The target is a PilT protein domain protein from Methylococcales, and the sequence used here, which may be one domain of it, is: MILDASALLAYLQQEKGSAQVEDILPIAFISTVNWCEVIQKLRVRSVDVGLVSKNLEILGLKIISFSREHAEKASELYQLTSPFGLSLGDRACLATGLVENMPVVTADKVWQELPLSLAIKLIR

The binder is a nanobody of 116 residues, numbered sequentially rather than by an antibody scheme, and starts as: EVQLVESGGGLVQAGGSLRLFCAASGFTLSNFIVAWLRQAPGKRREWVALINTDDKTYYADSVKDRFTISRDNAKNTVSLQMNSLKPEDTAIYFCARVNPKVEILWGQGTQVTVSS

The predicted pose of the binder on its target:
Amino acid sequence: MILDASALLAYLQQEKGSAQVEDILPIAFISTVNWCEVIQKLRVRSVDVGLVSKNLEILGLKIISFSREHAEKASELYQLTSPFGLSLGDRACLATGLVENMPVVTADKVWQELPLSLAIKLIR
Amino acid sequence: EVQLVESGGGLVQAGGSLRLFCAASGFTLSNFIVAWLRQAPGKRREWVALINTDDKTYYADSVKDRFTISRDNAKNTVSLQMNSLKPEDTAIYFCARVNPKVEILWGQGTQVTVSS
Repeated sequence: MILDASALLAYLQQEKGSAQVEDILPIAFISTVNWCEVIQKLRVRSVDVGLVSKNLEILGLKIISFSREHAEKASELYQLTSPFGLSLGDRACLATGLVENMPVVTADKVWQELPLSLAIKLIR
Repeated sequence: EVQLVESGGGLVQAGGSLRLFCAASGFTLSNFIVAWLRQAPGKRREWVALINTDDKTYYADSVKDRFTISRDNAKNTVSLQMNSLKPEDTAIYFCARVNPKVEILWGQGTQVTVSS
């Protein structure tokens, strides 16, 4: 399963949907792009990123490098996703799901309205 | 009843090989992502391998080039070929299936023991 930044942050901050994210962590992946977004927010709040990273690896989270193939797929998504307000980071997550043929998990309800064949799980 | 049953575990000497099978009843595995995880006694569960619905495969670094996950749709199974086994591969191995709603169905596990 591919997590976006909002889904992983919901788990880390114990927000609504945290339990759903916890259930999938043993088989969860996150793109290095979305990982960057998460650790940026943690650093702004003076959280120990090294400790968080170690704990997430213990729980089974895998980090996938964002490749040229992922980048080219993300560019194809621009015209479809920009009217919905999705960022480059959001497209990187969607592109990773499409390239790896894996469902995407997000806290952002807008993603369910995207006309994609990709399975998208909204956490609550 | 919908369930997964692992088989093929056992005792093997270091450097040996085993093949594990994950068999589904009550549903067709080809429609689902399937993963293998393992848990050694007193340790946390560790992801091992994953095969998606288009048969792309993914491996933990610790098993890459030694383990191979594959799907046999005719037999409704997913298998894990484990070569060059090491004592640290000793664990209970679980298969898991993930549906499009990201709901996980776990098997009961099969013990693999690698002796030196």

The target's site combines hydrophobic residues, including Met1, Ile24, Ile27, Phe29, Met102 and Pro103, with the polar Lys62, Glu100, Asn101 and Lys121. All structures and binding effects described here are computed, not measured. Each mutant is compared with the parent, meaning the best design up to that point.

The model suggests that D55G, in CDR2, leaves affinity for the target lower than before. The binder's Asp55 has no steady partner on the target, and the mutant cannot be placed reliably, so contacts do not explain the loss. Glycine may loosen a loop whose neighbouring residues do reach the target.

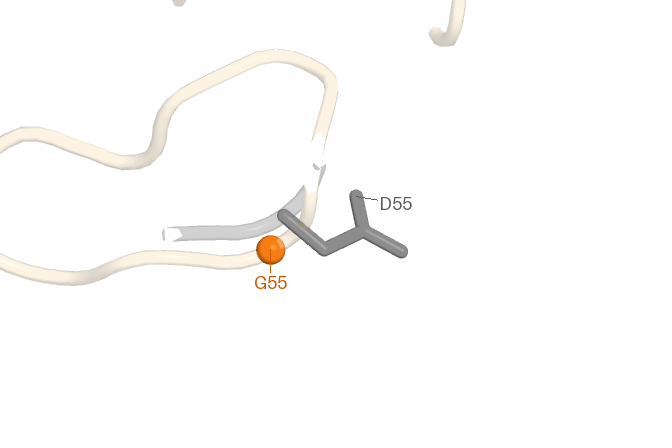
D55G is shown with the old side chain in gray and the new residue in orange; target residues, blue in the close-ups, are too distant to be drawn here. In every panel, a dashed line is a polar contact in that particular model; the text follows the consensus of the predictions, so the two can differ.

The binder bearing Y58F, also in CDR2, underperforms the parent in predicted binding. Tyr58 rests against the target's Glu100 and Met102 and hydrogen bonds to both the side chain and backbone of Glu100. The mutant's pose is uncertain, but phenylalanine keeps the ring and lacks only the hydroxyl, which points to those hydrogen bonds as the loss.

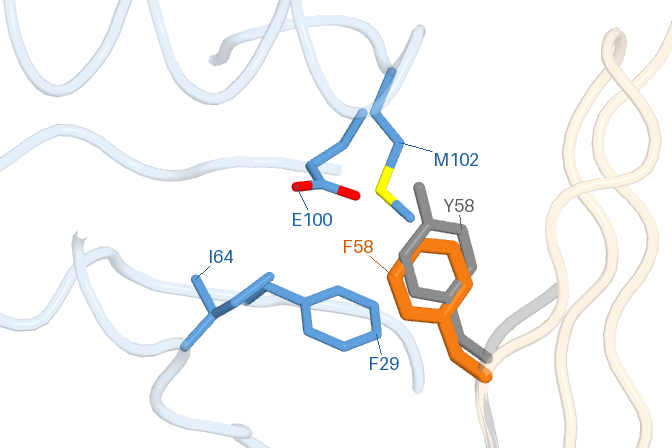
Y58F is shown with the target's Phe29, Ile64, Glu100 and Met102.

The computed effect of I33L, in CDR1, is to lower affinity. Ile33 lies against the target's Met1 and Met102, whereas no dependable arrangement emerges for leucine. The two side chains are equal in size and similarly hydrophobic, so the fit to these methionines probably depends on where the chain branches.

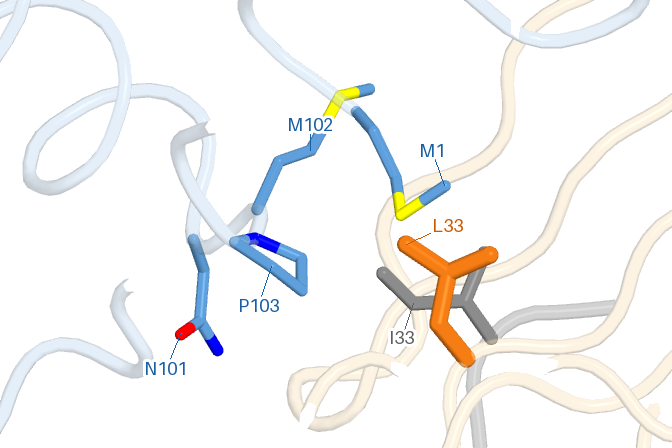
I33L is shown with the target's Met1, Asn101, Met102 and Pro103.

In this binder, the CDR3 mutation P100L is predicted to reduce binding. Pro100 only grazes the target's Ala119, too little to account for the result, and leucine's contacts are unresolved. Proline restricts the backbone and may help hold CDR3 in a suitable shape.

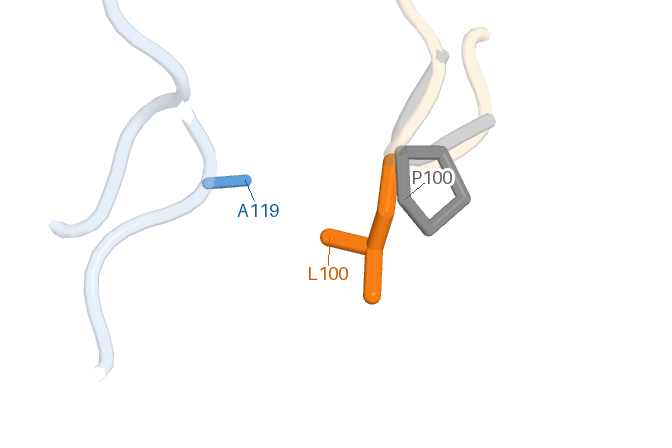
P100L is shown beside the target's Ala119.

The I33Y mutant is expected to bind less tightly than the parent. A large ring with a polar tip replaces the compact group that meets the target's Met1 and Met102, and the complex becomes ill defined. Together with the leucine result, this suggests that isoleucine's particular shape matters here.

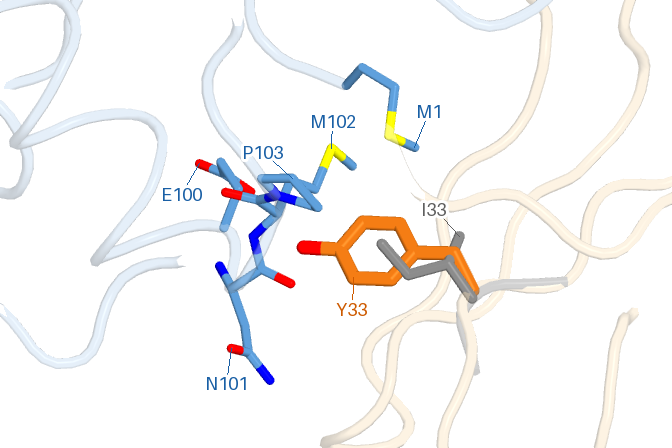
The I33Y mutant is overlaid on the parent's pose, with the target's Met1, Glu100, Asn101, Met102 and Pro103.

Introducing V98Y in CDR3 leaves the nanobody a weaker binder in the model. Val98 sits against the target's Met1 and Ile27, a natural match for a small hydrocarbon side chain. Tyrosine cannot be positioned with confidence and may be too large for the space.

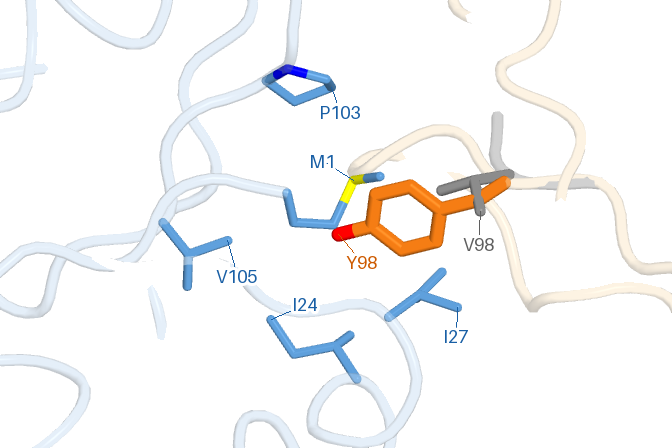
The V98Y mutant is overlaid on the parent's pose, with the target's Met1, Ile24, Ile27, Pro103 and Val105.

The model suggests that V102A, further along CDR3, lowers affinity. Val102 nestles among the target's Met1, Ile24, Pro103 and Lys121. Although the mutant's geometry is unsettled, alanine is presumably too short to fill this largely hydrophobic patch.

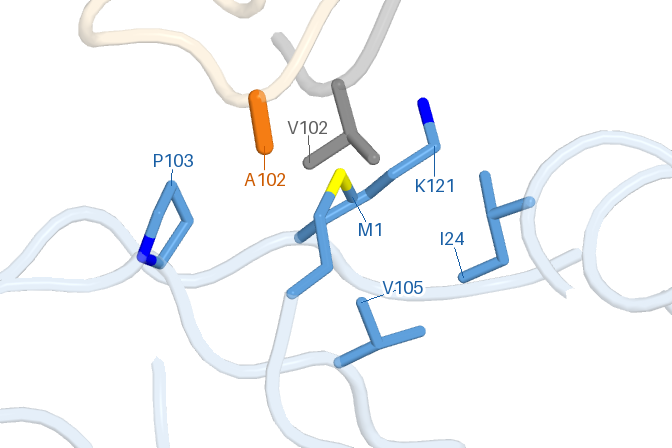
V102A is shown with the target's Met1, Ile24, Pro103, Val105 and Lys121.

The binder bearing N52W, in CDR2, is predicted to underperform the parent. Asn52 hydrogen bonds to the backbone of the target's Glu100, and no reliable contacts can be assigned to tryptophan. A bulky indole is unlikely to reproduce the geometry of that short amide.

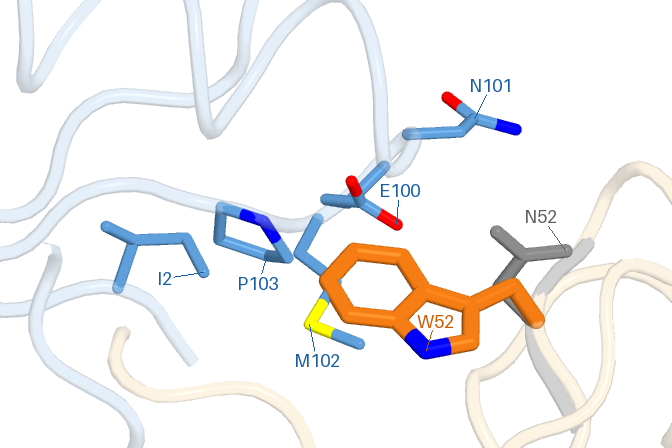
The N52W mutant is overlaid on the parent's pose, with the target's Ile2, Glu100, Asn101, Met102 and Pro103.

The modelled effect of L50D, also in CDR2, is a fall in affinity. Leu50 leans on the ring of the target's Phe29. The mutant has no clear binding mode, plausibly because a carboxylate would have to shed water against this nonpolar surface with little in return.

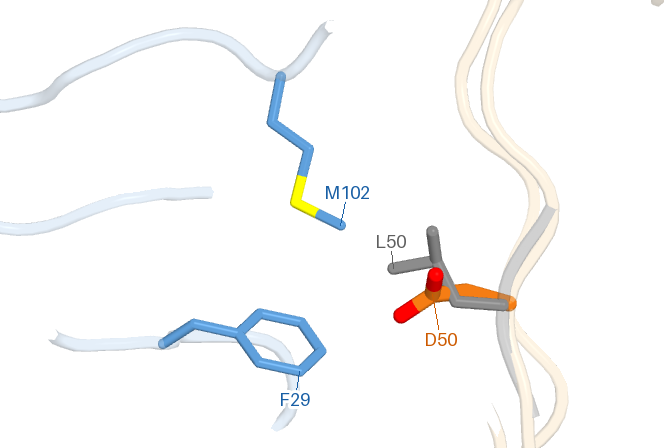
The L50D mutant is overlaid on the parent's pose, with the target's Phe29 and Met102.

At the same position, L50Y reduces predicted binding. Tyrosine might in principle replace leucine's contact by stacking on the target's Phe29, but no trustworthy pose supports this. Since both replacements fare worse, a moderately sized aliphatic side chain appears to suit the position.

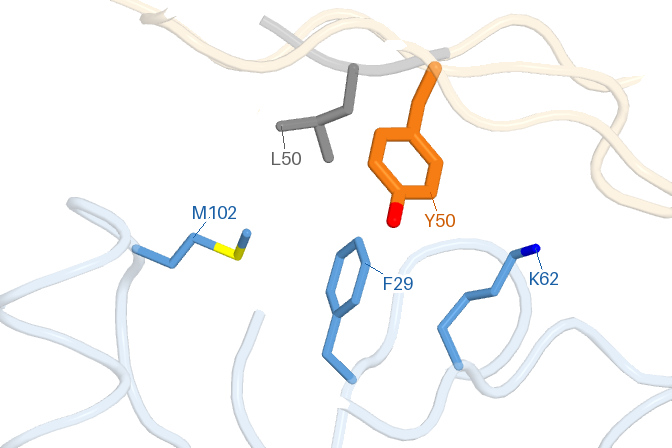
L50Y is shown with the target's Phe29, Lys62 and Met102.

The K101E mutant, altered in CDR3, is expected to bind far more tightly than the parent, and becomes the new parent. Both lysine and glutamate only brush the target's Lys121, and no salt bridge appears there. Elsewhere, the binder's Asp54 loses its packing against the target's Asn101. Direct contacts therefore do not explain the gain. One reasonable inference is electrostatic: reversing the charge near Lys121 could turn repulsion into attraction without close contact.

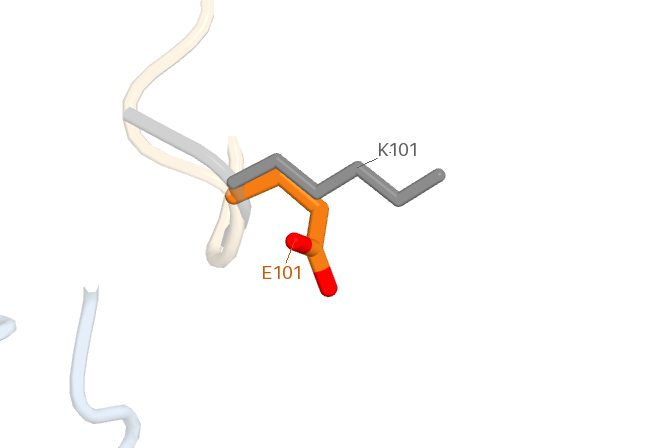
K101E is shown with no target residue near enough to be drawn.

Adding D54L, in CDR2, leaves the nanobody a stronger binder in the model, and the mutation is carried forward with K101E. Asp54 scarcely reaches the target's Asn101 in the parent, whereas Leu54 packs against it. Even a polar residue offers surface for packing, and leucine can probably cover it without the cost of partly burying a charge.

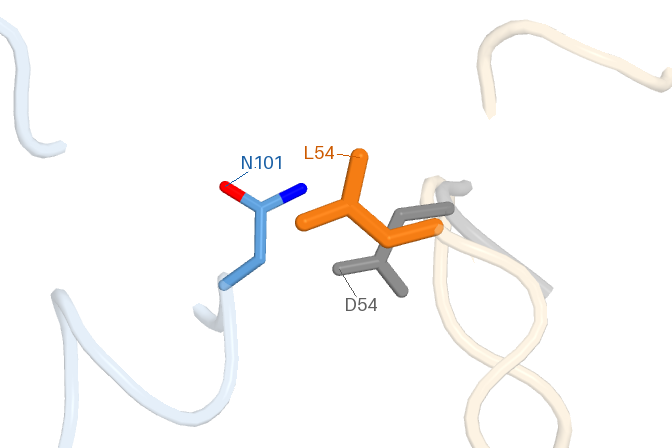
D54L is shown beside the target's Asn101.

The model suggests that N52Q leaves affinity far below that of this doubly mutated parent. Glutamine retains the amide of Asn52, which bonds to the backbone of the target's Glu100, but is one methylene longer, and its placement is uncertain. As with tryptophan, the likely problem is that a backbone partner has little freedom to adjust to a longer side chain.

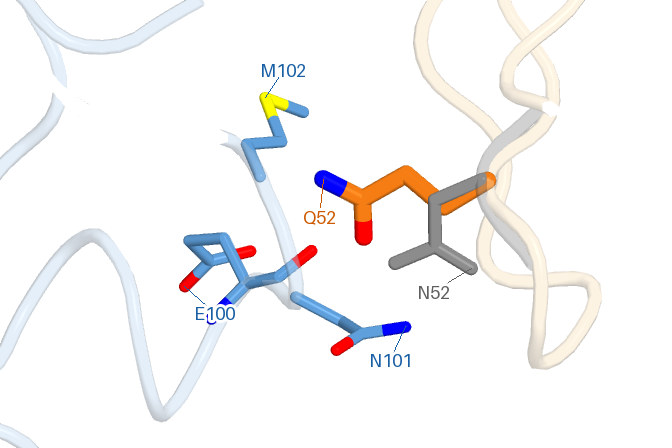
The N52Q mutant is overlaid on the parent's pose, with the target's Glu100, Asn101 and Met102.

The binder bearing V102I falls far short of the parent in computed binding. In this parent, Val102 contacts the target's Val105 as well as Met1, Ile24, Pro103 and Lys121, while isoleucine yields no convincing complex. With alanine also unfavourable, the pocket seems closely matched to valine, with little room for another carbon.

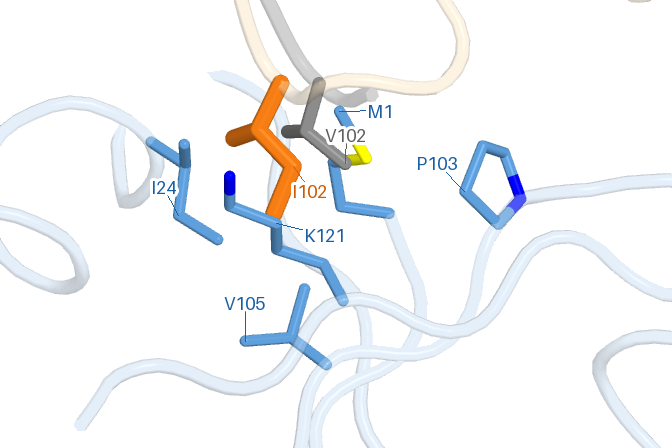
V102I is shown with the target's Met1, Ile24, Pro103, Val105 and Lys121.

The predicted effect of E101F is to lower affinity sharply. The binder's Glu101 makes only marginal contact with the target's Lys121, and phenylalanine's position is undetermined, so contacts again offer little explanation. That glutamate surpasses both a positive and a neutral aromatic residue is consistent with a benefit from negative charge.

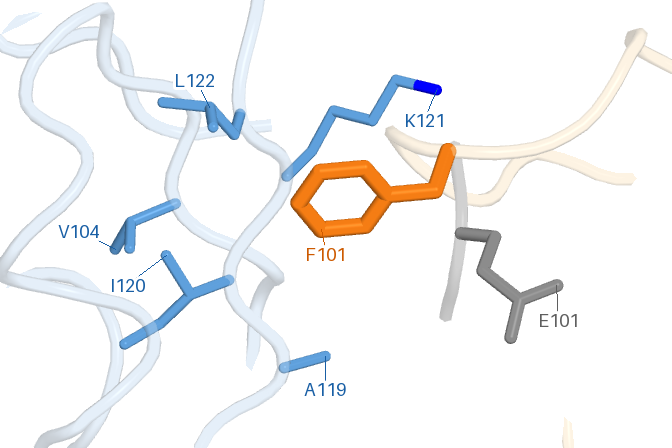
The E101F mutant is overlaid on the parent's pose, with the target's Val104, Ala119, Ile120, Lys121 and Leu122.

Introducing I104W in CDR3 is expected to leave the nanobody a much weaker binder. Ile104 makes an aliphatic contact with the target's Ile27, and the mutant finds no well-defined fit. Tryptophan offers more hydrophobic surface, but its rigid bulk may be hard to accommodate.

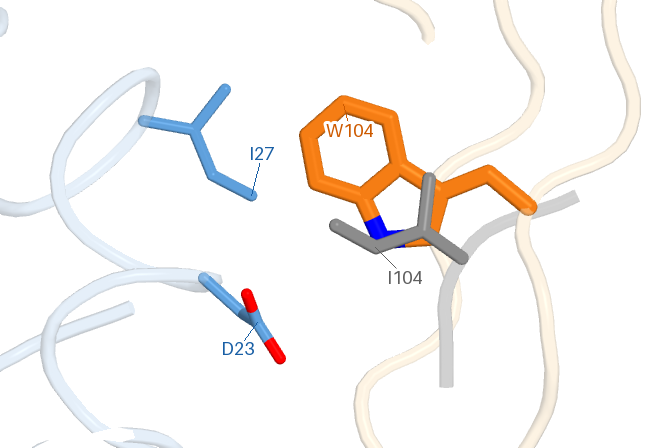
I104W is shown with the target's Asp23 and Ile27.

The best design overall carries K101E and D54L and is predicted to bind far better than the starting nanobody, with moderate confidence in its modelled interface. Its sequence is: EVQLVESGGGLVQAGGSLRLFCAASGFTLSNFIVAWLRQAPGKRREWVALINTLDKTYYADSVKDRFTISRDNAKNTVSLQMNSLKPEDTAIYFCARVNPEVEILWGQGTQVTVSS

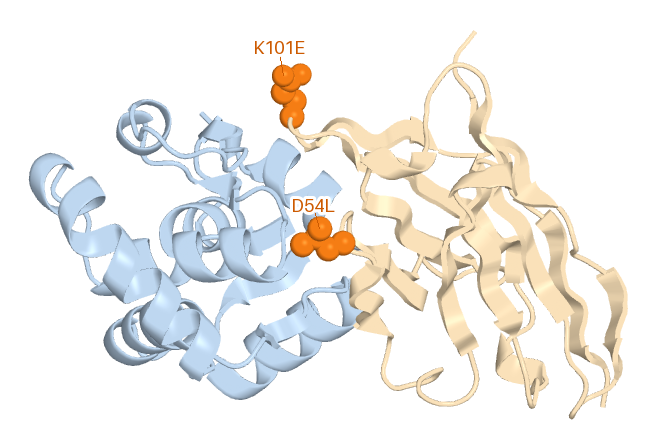
The whole final complex is shown with the target in pale blue, the binder in pale orange, and the side chains introduced by D54L and K101E as orange spheres.

Against this target, the predictions favour compact, branched hydrophobic side chains over the surface around its Met1, Ile27 and Met102. The binder supplies these through Ile33, Val98, Val102 and Ile104. They also favour precise polar contacts from CDR2: the short amide of Asn52 to the backbone of the target's Glu100, and the hydroxyl of Tyr58 to its side chain. Leucine is preferred at binder position 54, against the target's Asn101, and glutamate at binder position 101, near the target's Lys121.

In the final model, the binder's Thr53 also hydrogen bonds to the target's Asn101, and the binder's Lys56 forms a salt bridge with the target's Glu100. Framework residues Leu37, Arg44 and Trp47 meet the target's Ile27, Leu59 and Lys62, respectively, though none of these five binder positions is tested by mutation. The predictions support keeping the binder's Asp55 and Pro100, perhaps for loop shape, and Leu50, although its initial contact with the target's Phe29 is not among the final ones. They disfavour aromatic replacements at binder positions 33, 50, 52, 98, 101 and 104, an acid at position 50, and even small changes of shape, length or hydrogen bonding at positions 33, 52, 58 and 102.